Binding a charged and oily face of an OmpR/PhoB-type domain

A surface that mixes oily side chains with charged ones poses a double problem: a binder must cover the nonpolar atoms without stripping water from charges it cannot pair. Our target, an OmpR/PhoB-type domain-containing protein from Pleomorphomonas, presents such a surface along a helix, with a loop tryptophan nearby. All structures and binding effects described here are computed, not measured.

The target sequence is: MPQADWPAGSRLRKPTTAPIRLDARLDFLMSCKTEFGLTPAESRLLQCLMQARACTKPHLHAVVAPEAEPKIIDVFVCKIRGKLRKFQVRIDTIWGQGYAMTEESKRLVLARTGGQP

The starting minibinder, 93 residues long, is: NRNFADLSPEEISELSMESFEAIFEYLDKQGVNDVDANLMAKIKESLEEYMKNPDGGLSEKQLFEIFQTLGRKMGLTDKHIEDIFQIAMRILQ

Predicted structure:
């Protein structure tokens, strides 16, 4: 109920809030910089991990840094792990597949950022 | 140099990632927090190529020269370069 206070069936959504998911996503990315010290690319990578149970390396590469060497995703994960270690946030390697976060780690990220990934 | 001929692509990726996690932990403890990600990705690719080609690929000396060349480009000291190389070689044992 917190996200909707409009009459059911209204074509116009709350006009004072742009689509909440878009604004919340931008807030999440900005919070990654302020709360964790992440670069824009690192923030986009973390956002992808928050949005799915697991992310493949090709998907992360395509979304985060399609013009760079594919191994850059592994390097970004190493950098994010270092920056998030003091917050007890873990990124798991799923060998032969990609990367994932546990629900506990996702909750810790959300608690710090307050946004919607 | 050890023979890597029996390593699967998954095992190579696993060893490479273990090496890089240790390298980044070392660099962080040294106060080196801003290494160039593209150059590090090139080092990672070279480490994986070293493991893939035991008979005709990169020698250990050639791999060290790649670490030196790219490490100097990203501003690492020679001490840091030697240390990260030794970290990688120890993990590959």
């Amino acid at each position: 109920m917190p996200q909707a206070d409009w009459p059911a069936g209204s074509r116009l959504r709350k006009p004072t809030t742009a689509p909440i998911r878009l604004d919340a996503r931008l807030d999440f990315l900005m919070s990654c910089k302020t709360e964790f010290g992440l670069t824009p690319a690192e923030s986009r990578l973390l956002q992808c991990l928050m949005q799915a149970r697991a992310c493949t390396k090709p998907h992360l590469h395509a979304v985060v840094a399609p013009e760079a060497e594919p191994k850059i995703i592994d390097v970004f994960v190493c950098k994010i792990r270092g920056k998030l270690r003091k917050f007890q946030v873990r990124i798991d390697t799923i060998w032969g597949q990609g990367y994932a976060m546990t629900e506990e780690s996702k909750r810790l990220v959300l608690a710090r950022t307050g946004g919607q990934p | 140099n050890r023979n890597f001929a029996d390593l699967s692509p998954e095992e190579i990726s696993e060893l490479s990632m273990e090496s890089f996690e240790a390298i980044f932990e070392y660099l962080d403890k040294q106060g080196v927090n801003d290494v160039d990600a593209n150059l590090m990705a090139k080092i990672k690719e070279s480490l994986e190529e070293y493991m893939k080609n035991p008979d005709g690929g990169l020698s250990e000396k050639q791999l060290f020269e790649i670490f030196q060349t790219l490490g100097r480009k990203m501003g690492l000291t020679d001490k840091h370069i030697e240390d990260i190389f030794q970290i990688a070689m120890r993990i590959l044992q």

On the binder's first helix, M17, F20 and F24 cover the region around target V75 and C78, while E14 hydrogen-bonds to target W95 and E21 pairs with target R81. On its second helix, A37 and A41 rest against target I72, K44 pairs with target D74, and E45 and E48 pair with target K71. This design is our initial running best.

Compared with the running best, the binder carrying K44R shows a large predicted loss of affinity. The original lysine lies against target D74 in a salt bridge, whereas the mutant cannot be placed reliably on the target. Arginine keeps the charge, so its longer reach and broader tip may be the difficulty.

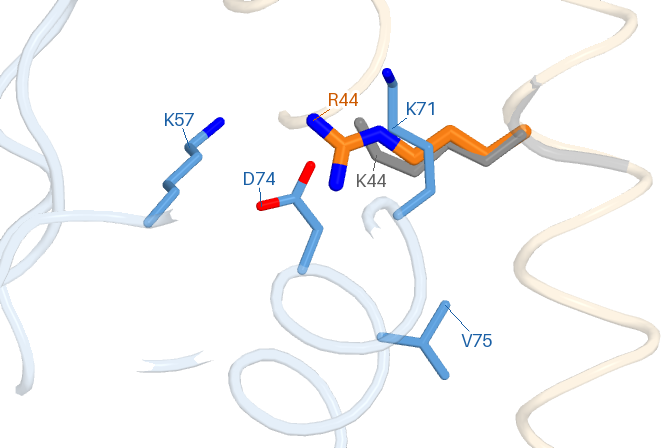
K44R is overlaid on the earlier pose near target K71, D74 and V75, with the old side chain gray, the new one orange and target residues blue. Throughout, dashed lines are the polar contacts of just the one model drawn; the text counts only contacts that most of the models share.

For the E25D mutant, binding is predicted to deteriorate. Binder E25, on the first helix, has no lasting target contact, yet shortening it leaves the binding geometry uncertain. The contacts do not explain this.

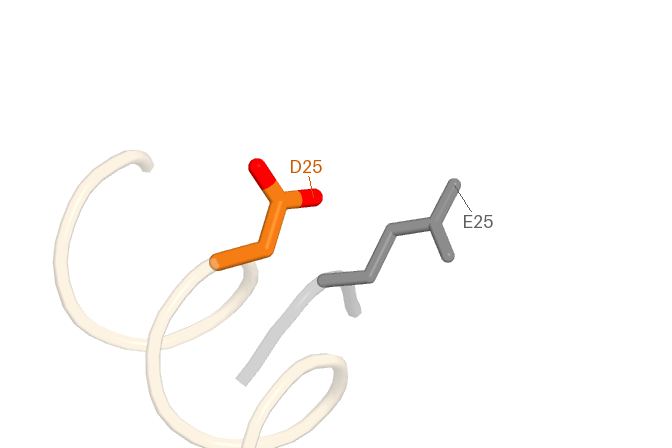
E25D is shown with no target residue close enough to draw.

The E45Y mutant is expected to associate about as readily as the running best. The salt bridge to target K71 gives way to tyrosine packing against target E69, and binder K44 gains contact with target K71. These effects may cancel. We keep the starting design.

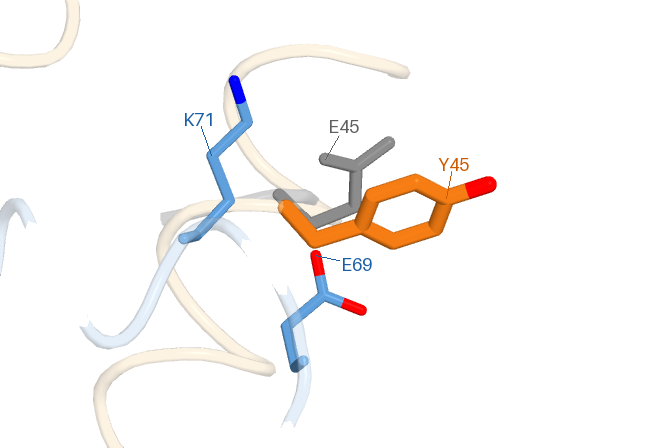
E45Y is shown beside target E69 and K71.

The binder carrying A37M shows a large gain in predicted affinity. Alanine on the second helix reaches target I72 and F76, while methionine also reaches V75 and K79. Its long, flexible, nonpolar chain plausibly fills space that a methyl group leaves open. Nearby contacts shift too: binder F20 meets target C78, and the backbone hydrogen bond to target K79 passes from binder V35 to N33. We carry A37M forward.

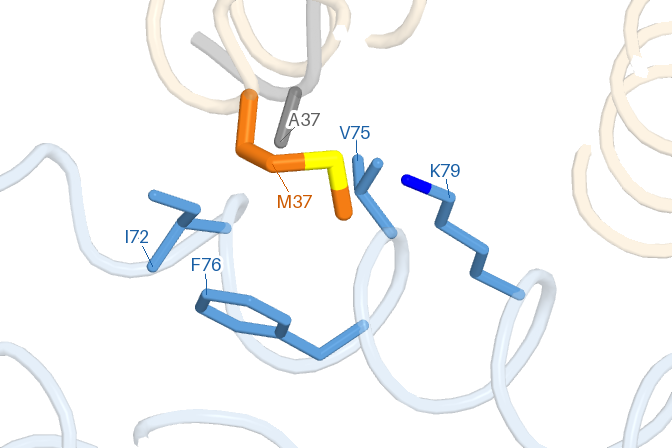
A37M is shown with target I72, V75, F76 and K79.

For the mutant combining F24M, E25D, M40V and E48Y, modelled binding deteriorates sharply, and no dependable complex emerges. Beforehand, binder F24 covers target V75, C78 and K79, and binder E48 pairs with target K71, while the other two positions only graze the target. Losing the ring or the charge pair could be costly, but no single mutation can be blamed.

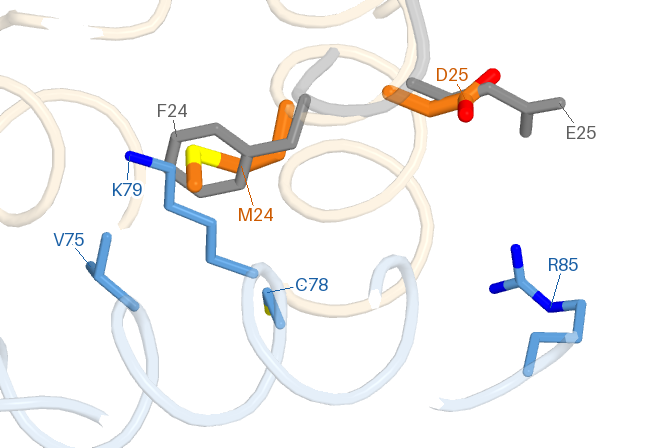
F24M and E25D are overlaid on the earlier pose near target V75, C78, K79 and R85.

The mutant with E10Y, F20V, F24E and E45P is predicted to associate far less readily than the running best, and its placement is unresolved. Previously, binder E10 touches target W95, both phenylalanines touch target C78, and binder E45 sits near target E69. Shrinking one ring, replacing another with a charge and putting proline in a helix are all plausible causes.

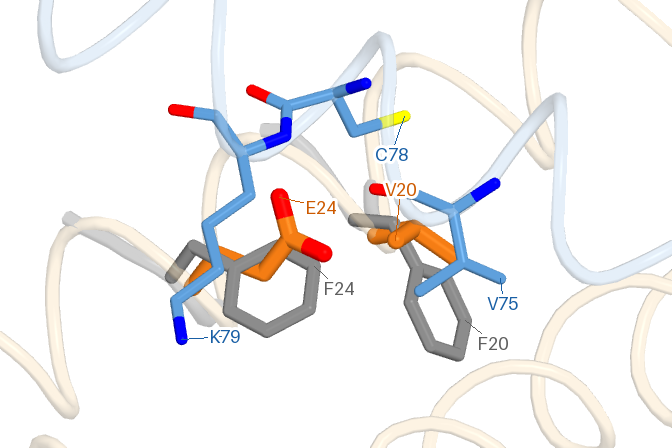
F24E and F20V are overlaid on the earlier pose near target V75, C78 and K79.

Relative to the running best, E45H brings a large computed loss of affinity. It removes an acid from beside target E69 and leaves a histidine that just brushes target K71. Binder K44 regains its salt bridge to target D74, but binder E48 also approaches that acid. This repulsion may contribute, though the contacts hardly explain so large a loss.

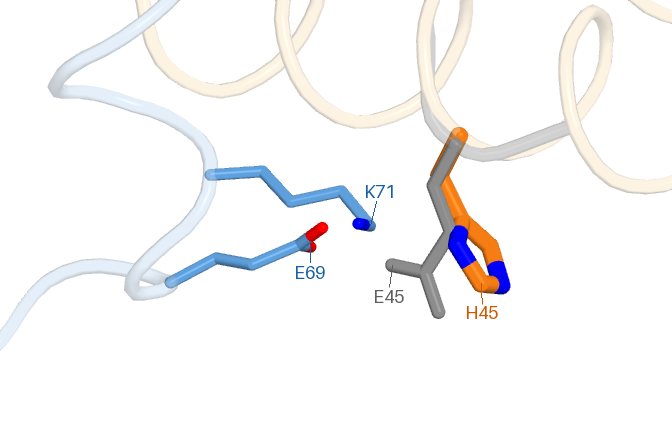
E45H is shown beside target E69 and K71.

For E48L, predicted binding deteriorates greatly, with no reliable bound arrangement. Leucine cannot replace the glutamate's salt bridge to target K71, which suggests that this position needs charge more than oily surface.

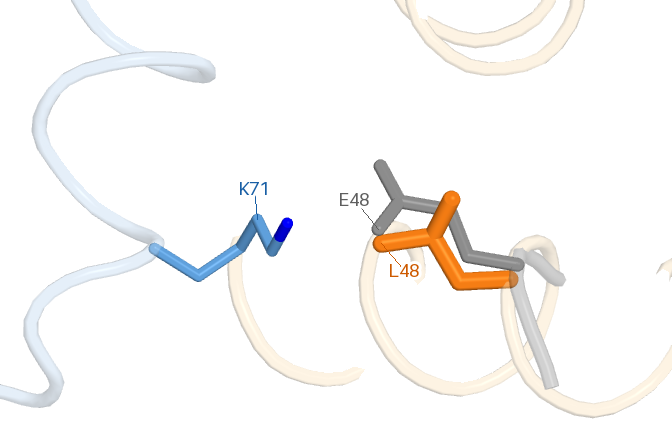
E48L is overlaid on the earlier pose near target K71.

The S13H mutant is expected to associate more readily than the running best. Serine on the first helix scarcely reaches target W95, whereas histidine lies against it, probably because a larger side chain can cover more of the indole. S13H joins A37M in the running best.

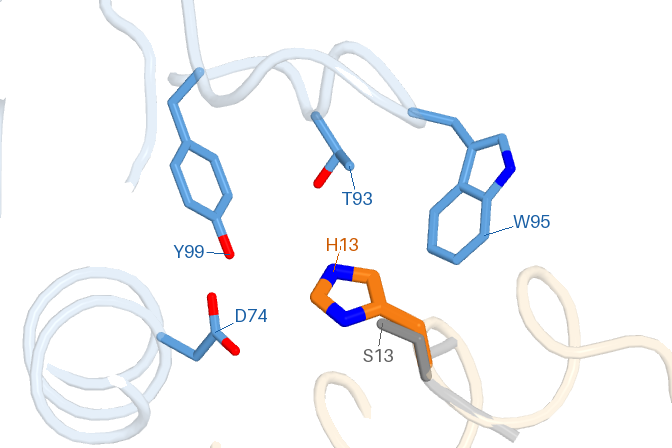
S13H is shown with target D74, T93, W95 and Y99.

The binder carrying E48S shows a predicted loss of affinity. The salt bridge to target K71 disappears, serine finds no stable partner, and binder A41 also loses touch with that lysine. A small polar group apparently cannot stand in for the carboxylate either.

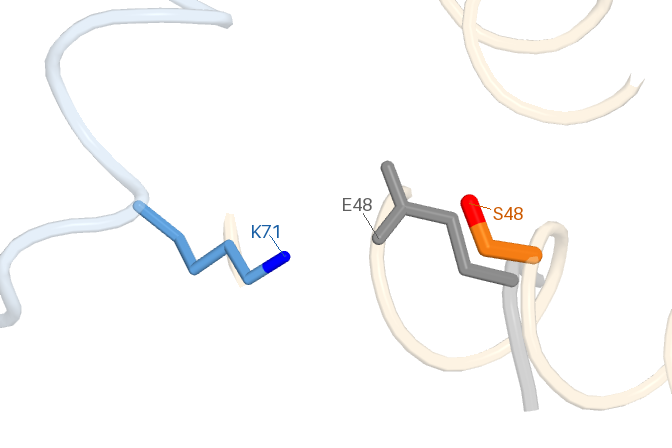
E48S is shown near target K71.

With F24Y, M40V, K44R and E45D together, computed binding deteriorates sharply and the complex becomes ill-defined. The mutations add a hydroxyl to the ring covering target V75, C78 and K79, alter two other side chains beside V75, and shorten the acid near target E69. K44R is a suspect, given its earlier result alone, but the others may contribute.

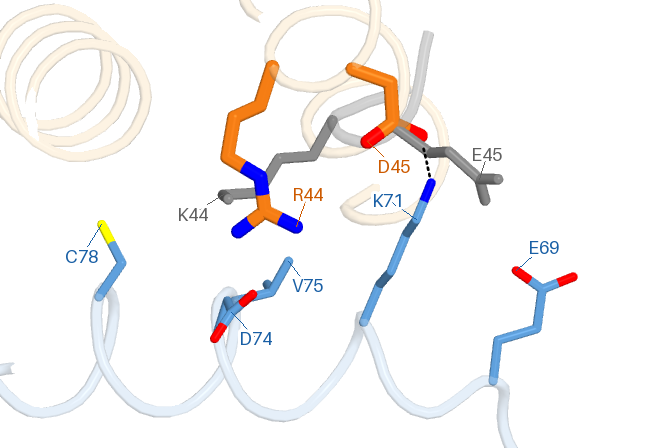
K44R and E45D are shown with target E69, K71, D74, V75 and C78.

The mutant with E10K, E25D, N33D and K44M is predicted to associate more readily than the running best. Binder K44 by now lies against target V75 and near the like charge of K71, without its original salt bridge. Methionine packs against target K71, D74 and V75, plausibly replacing repulsion with nonpolar contact. Binder position 10 still touches target W95, position 25 stays free, and loop position 33 loses its backbone hydrogen bond to target K79. Elsewhere, binder H13 gains contact with target D74, and binder E45 with target K71. K44M is an attractive explanation, but it is not isolated. All four mutations go forward, including E25D, which was unfavorable alone.

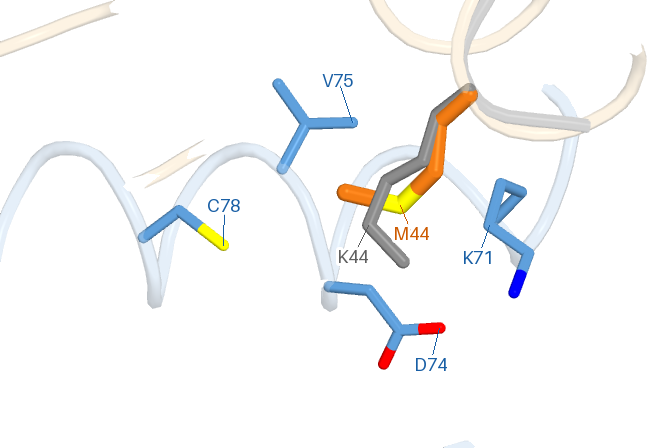
K44M is shown with target K71, D74, V75 and C78.

Against this running best, E48K shows a loss of modelled affinity. Its salt bridge switches from target K71 to target D74, and binder A41 and M44 both lose contact with K71. Even a new pair between binder D25 and target R85 does not compensate. Which charge is paired seems to matter, perhaps because holding target K71 supports the neighboring packing.

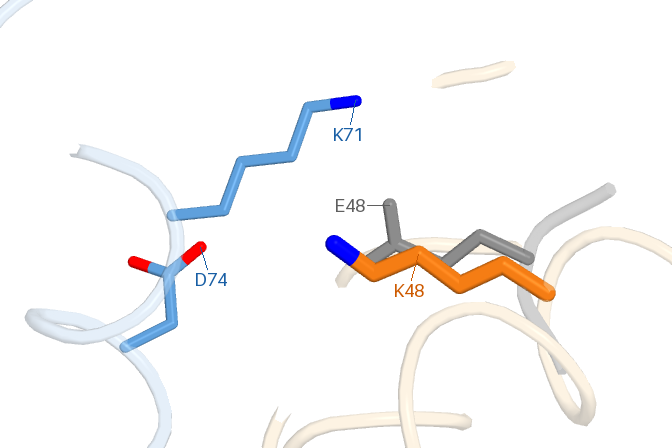
E48K is shown with target K71 and D74.

For H13E, predicted binding persists essentially unchanged. Glutamate still lies against target W95, but brings a like charge near target D74. Binder D33 gains bonds to target K79 and K83, possibly offsetting this and the lost contact between binder P9 and target W95. We keep histidine.

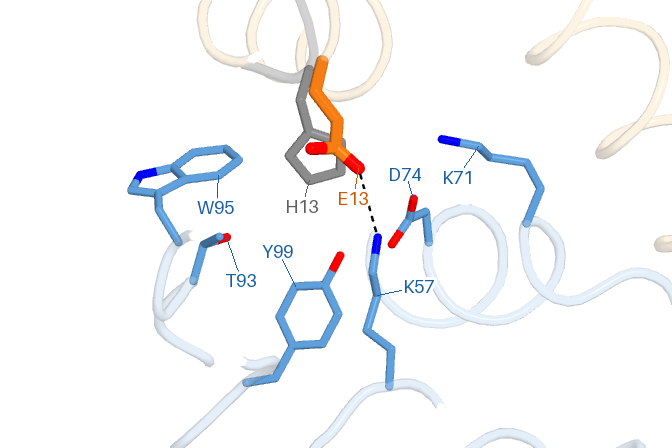
H13E is shown with target D74, T93, W95 and Y99.

The M37Y mutant is expected to associate about as readily as the running best. Tyrosine covers the same target residues, I72, V75, F76 and K79, and adds a hydrogen bond to target E42, while binder D28 pairs with target K79. Such polar bonds may only repay the cost of displacing water. Methionine stays.

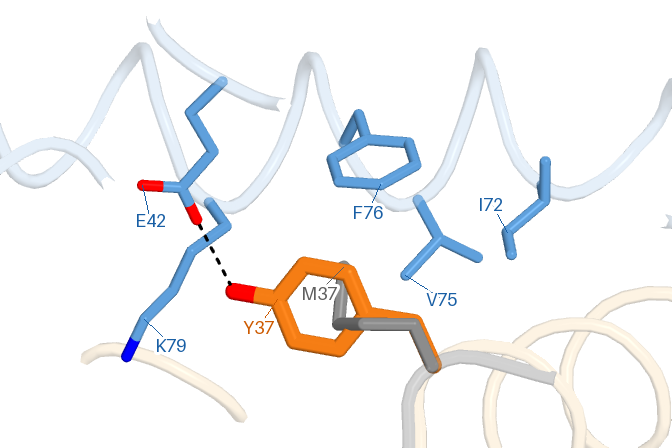
M37Y is shown with target E42, I72, V75, F76 and K79.

The binder carrying F20M shows no appreciable change in predicted affinity. Either side chain rests on target C78, suggesting that nonpolar bulk suffices here without an aromatic ring. We retain phenylalanine.

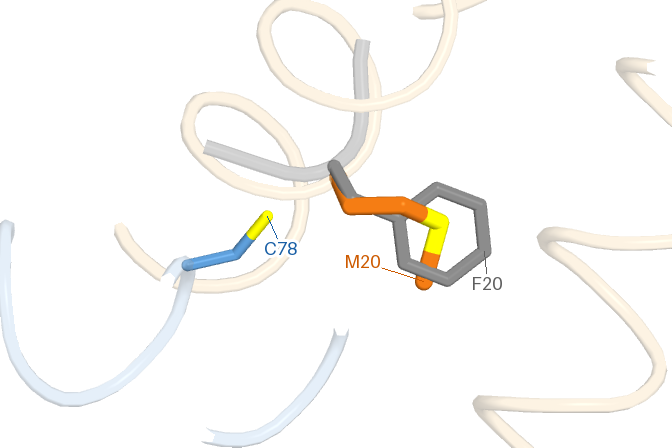
F20M is shown beside target C78.

For H13D, computed binding stays about the same, and the mutation is not kept. Like glutamate, aspartate preserves contact with target W95 and sits near target D74, while binder D33 bonds to target K79 and K83. Reaching the tryptophan may therefore matter more than having a ring.

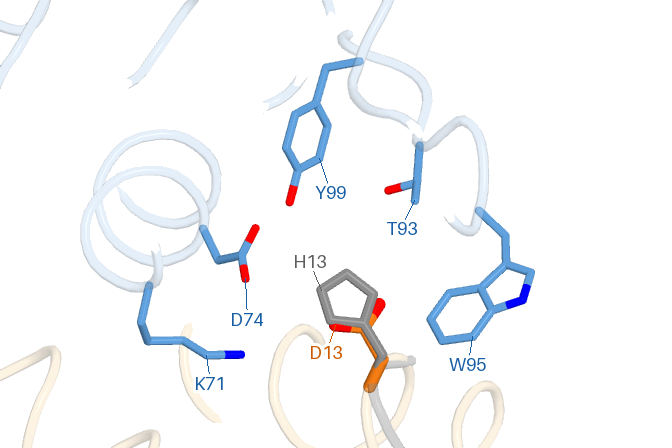
H13D is shown with target K71, D74, T93, W95 and Y99.

The best design overall carries E10K, S13H, E25D, N33D, A37M and K44M. Its interface is modelled with confidence, and it is predicted to bind far better than the start. Its sequence is: NRNFADLSPKEIHELSMESFEAIFDYLDKQGVDDVDMNLMAKIMESLEEYMKNPDGGLSEKQLFEIFQTLGRKMGLTDKHIEDIFQIAMRILQ

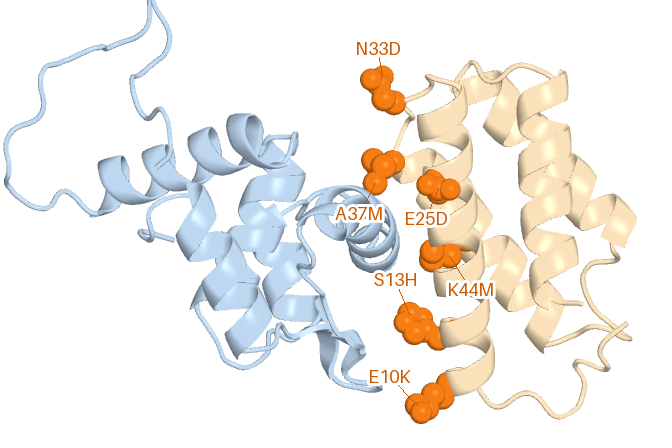
The whole final complex shows the target in pale blue and the binder in pale orange, with side chains that differ from the start as orange spheres.

The predictions favor a binder that covers the target helix with substantial nonpolar side chains. The clearest case is binder position 37, where methionine or tyrosine spans target I72, V75, F76 and K79. Binder position 20 accepts phenylalanine or methionine against target C78, and methionine at 44 suits the patch by target K71 and V75, although its support comes from a combined mutant. Binder M17, F24 and A41 complete the packing and E21 pairs with target R81, but none of these is tested alone.

At the edges, the predictions favor a residue at binder position 13 that reaches target W95, as histidine, glutamate and aspartate do, and glutamate at 48 to pair with target K71. They disfavor neutralizing or reversing that glutamate, arginine at 44 and histidine at 45. Every combination replacing binder F24 also fares poorly, so keeping that ring is the cautious choice.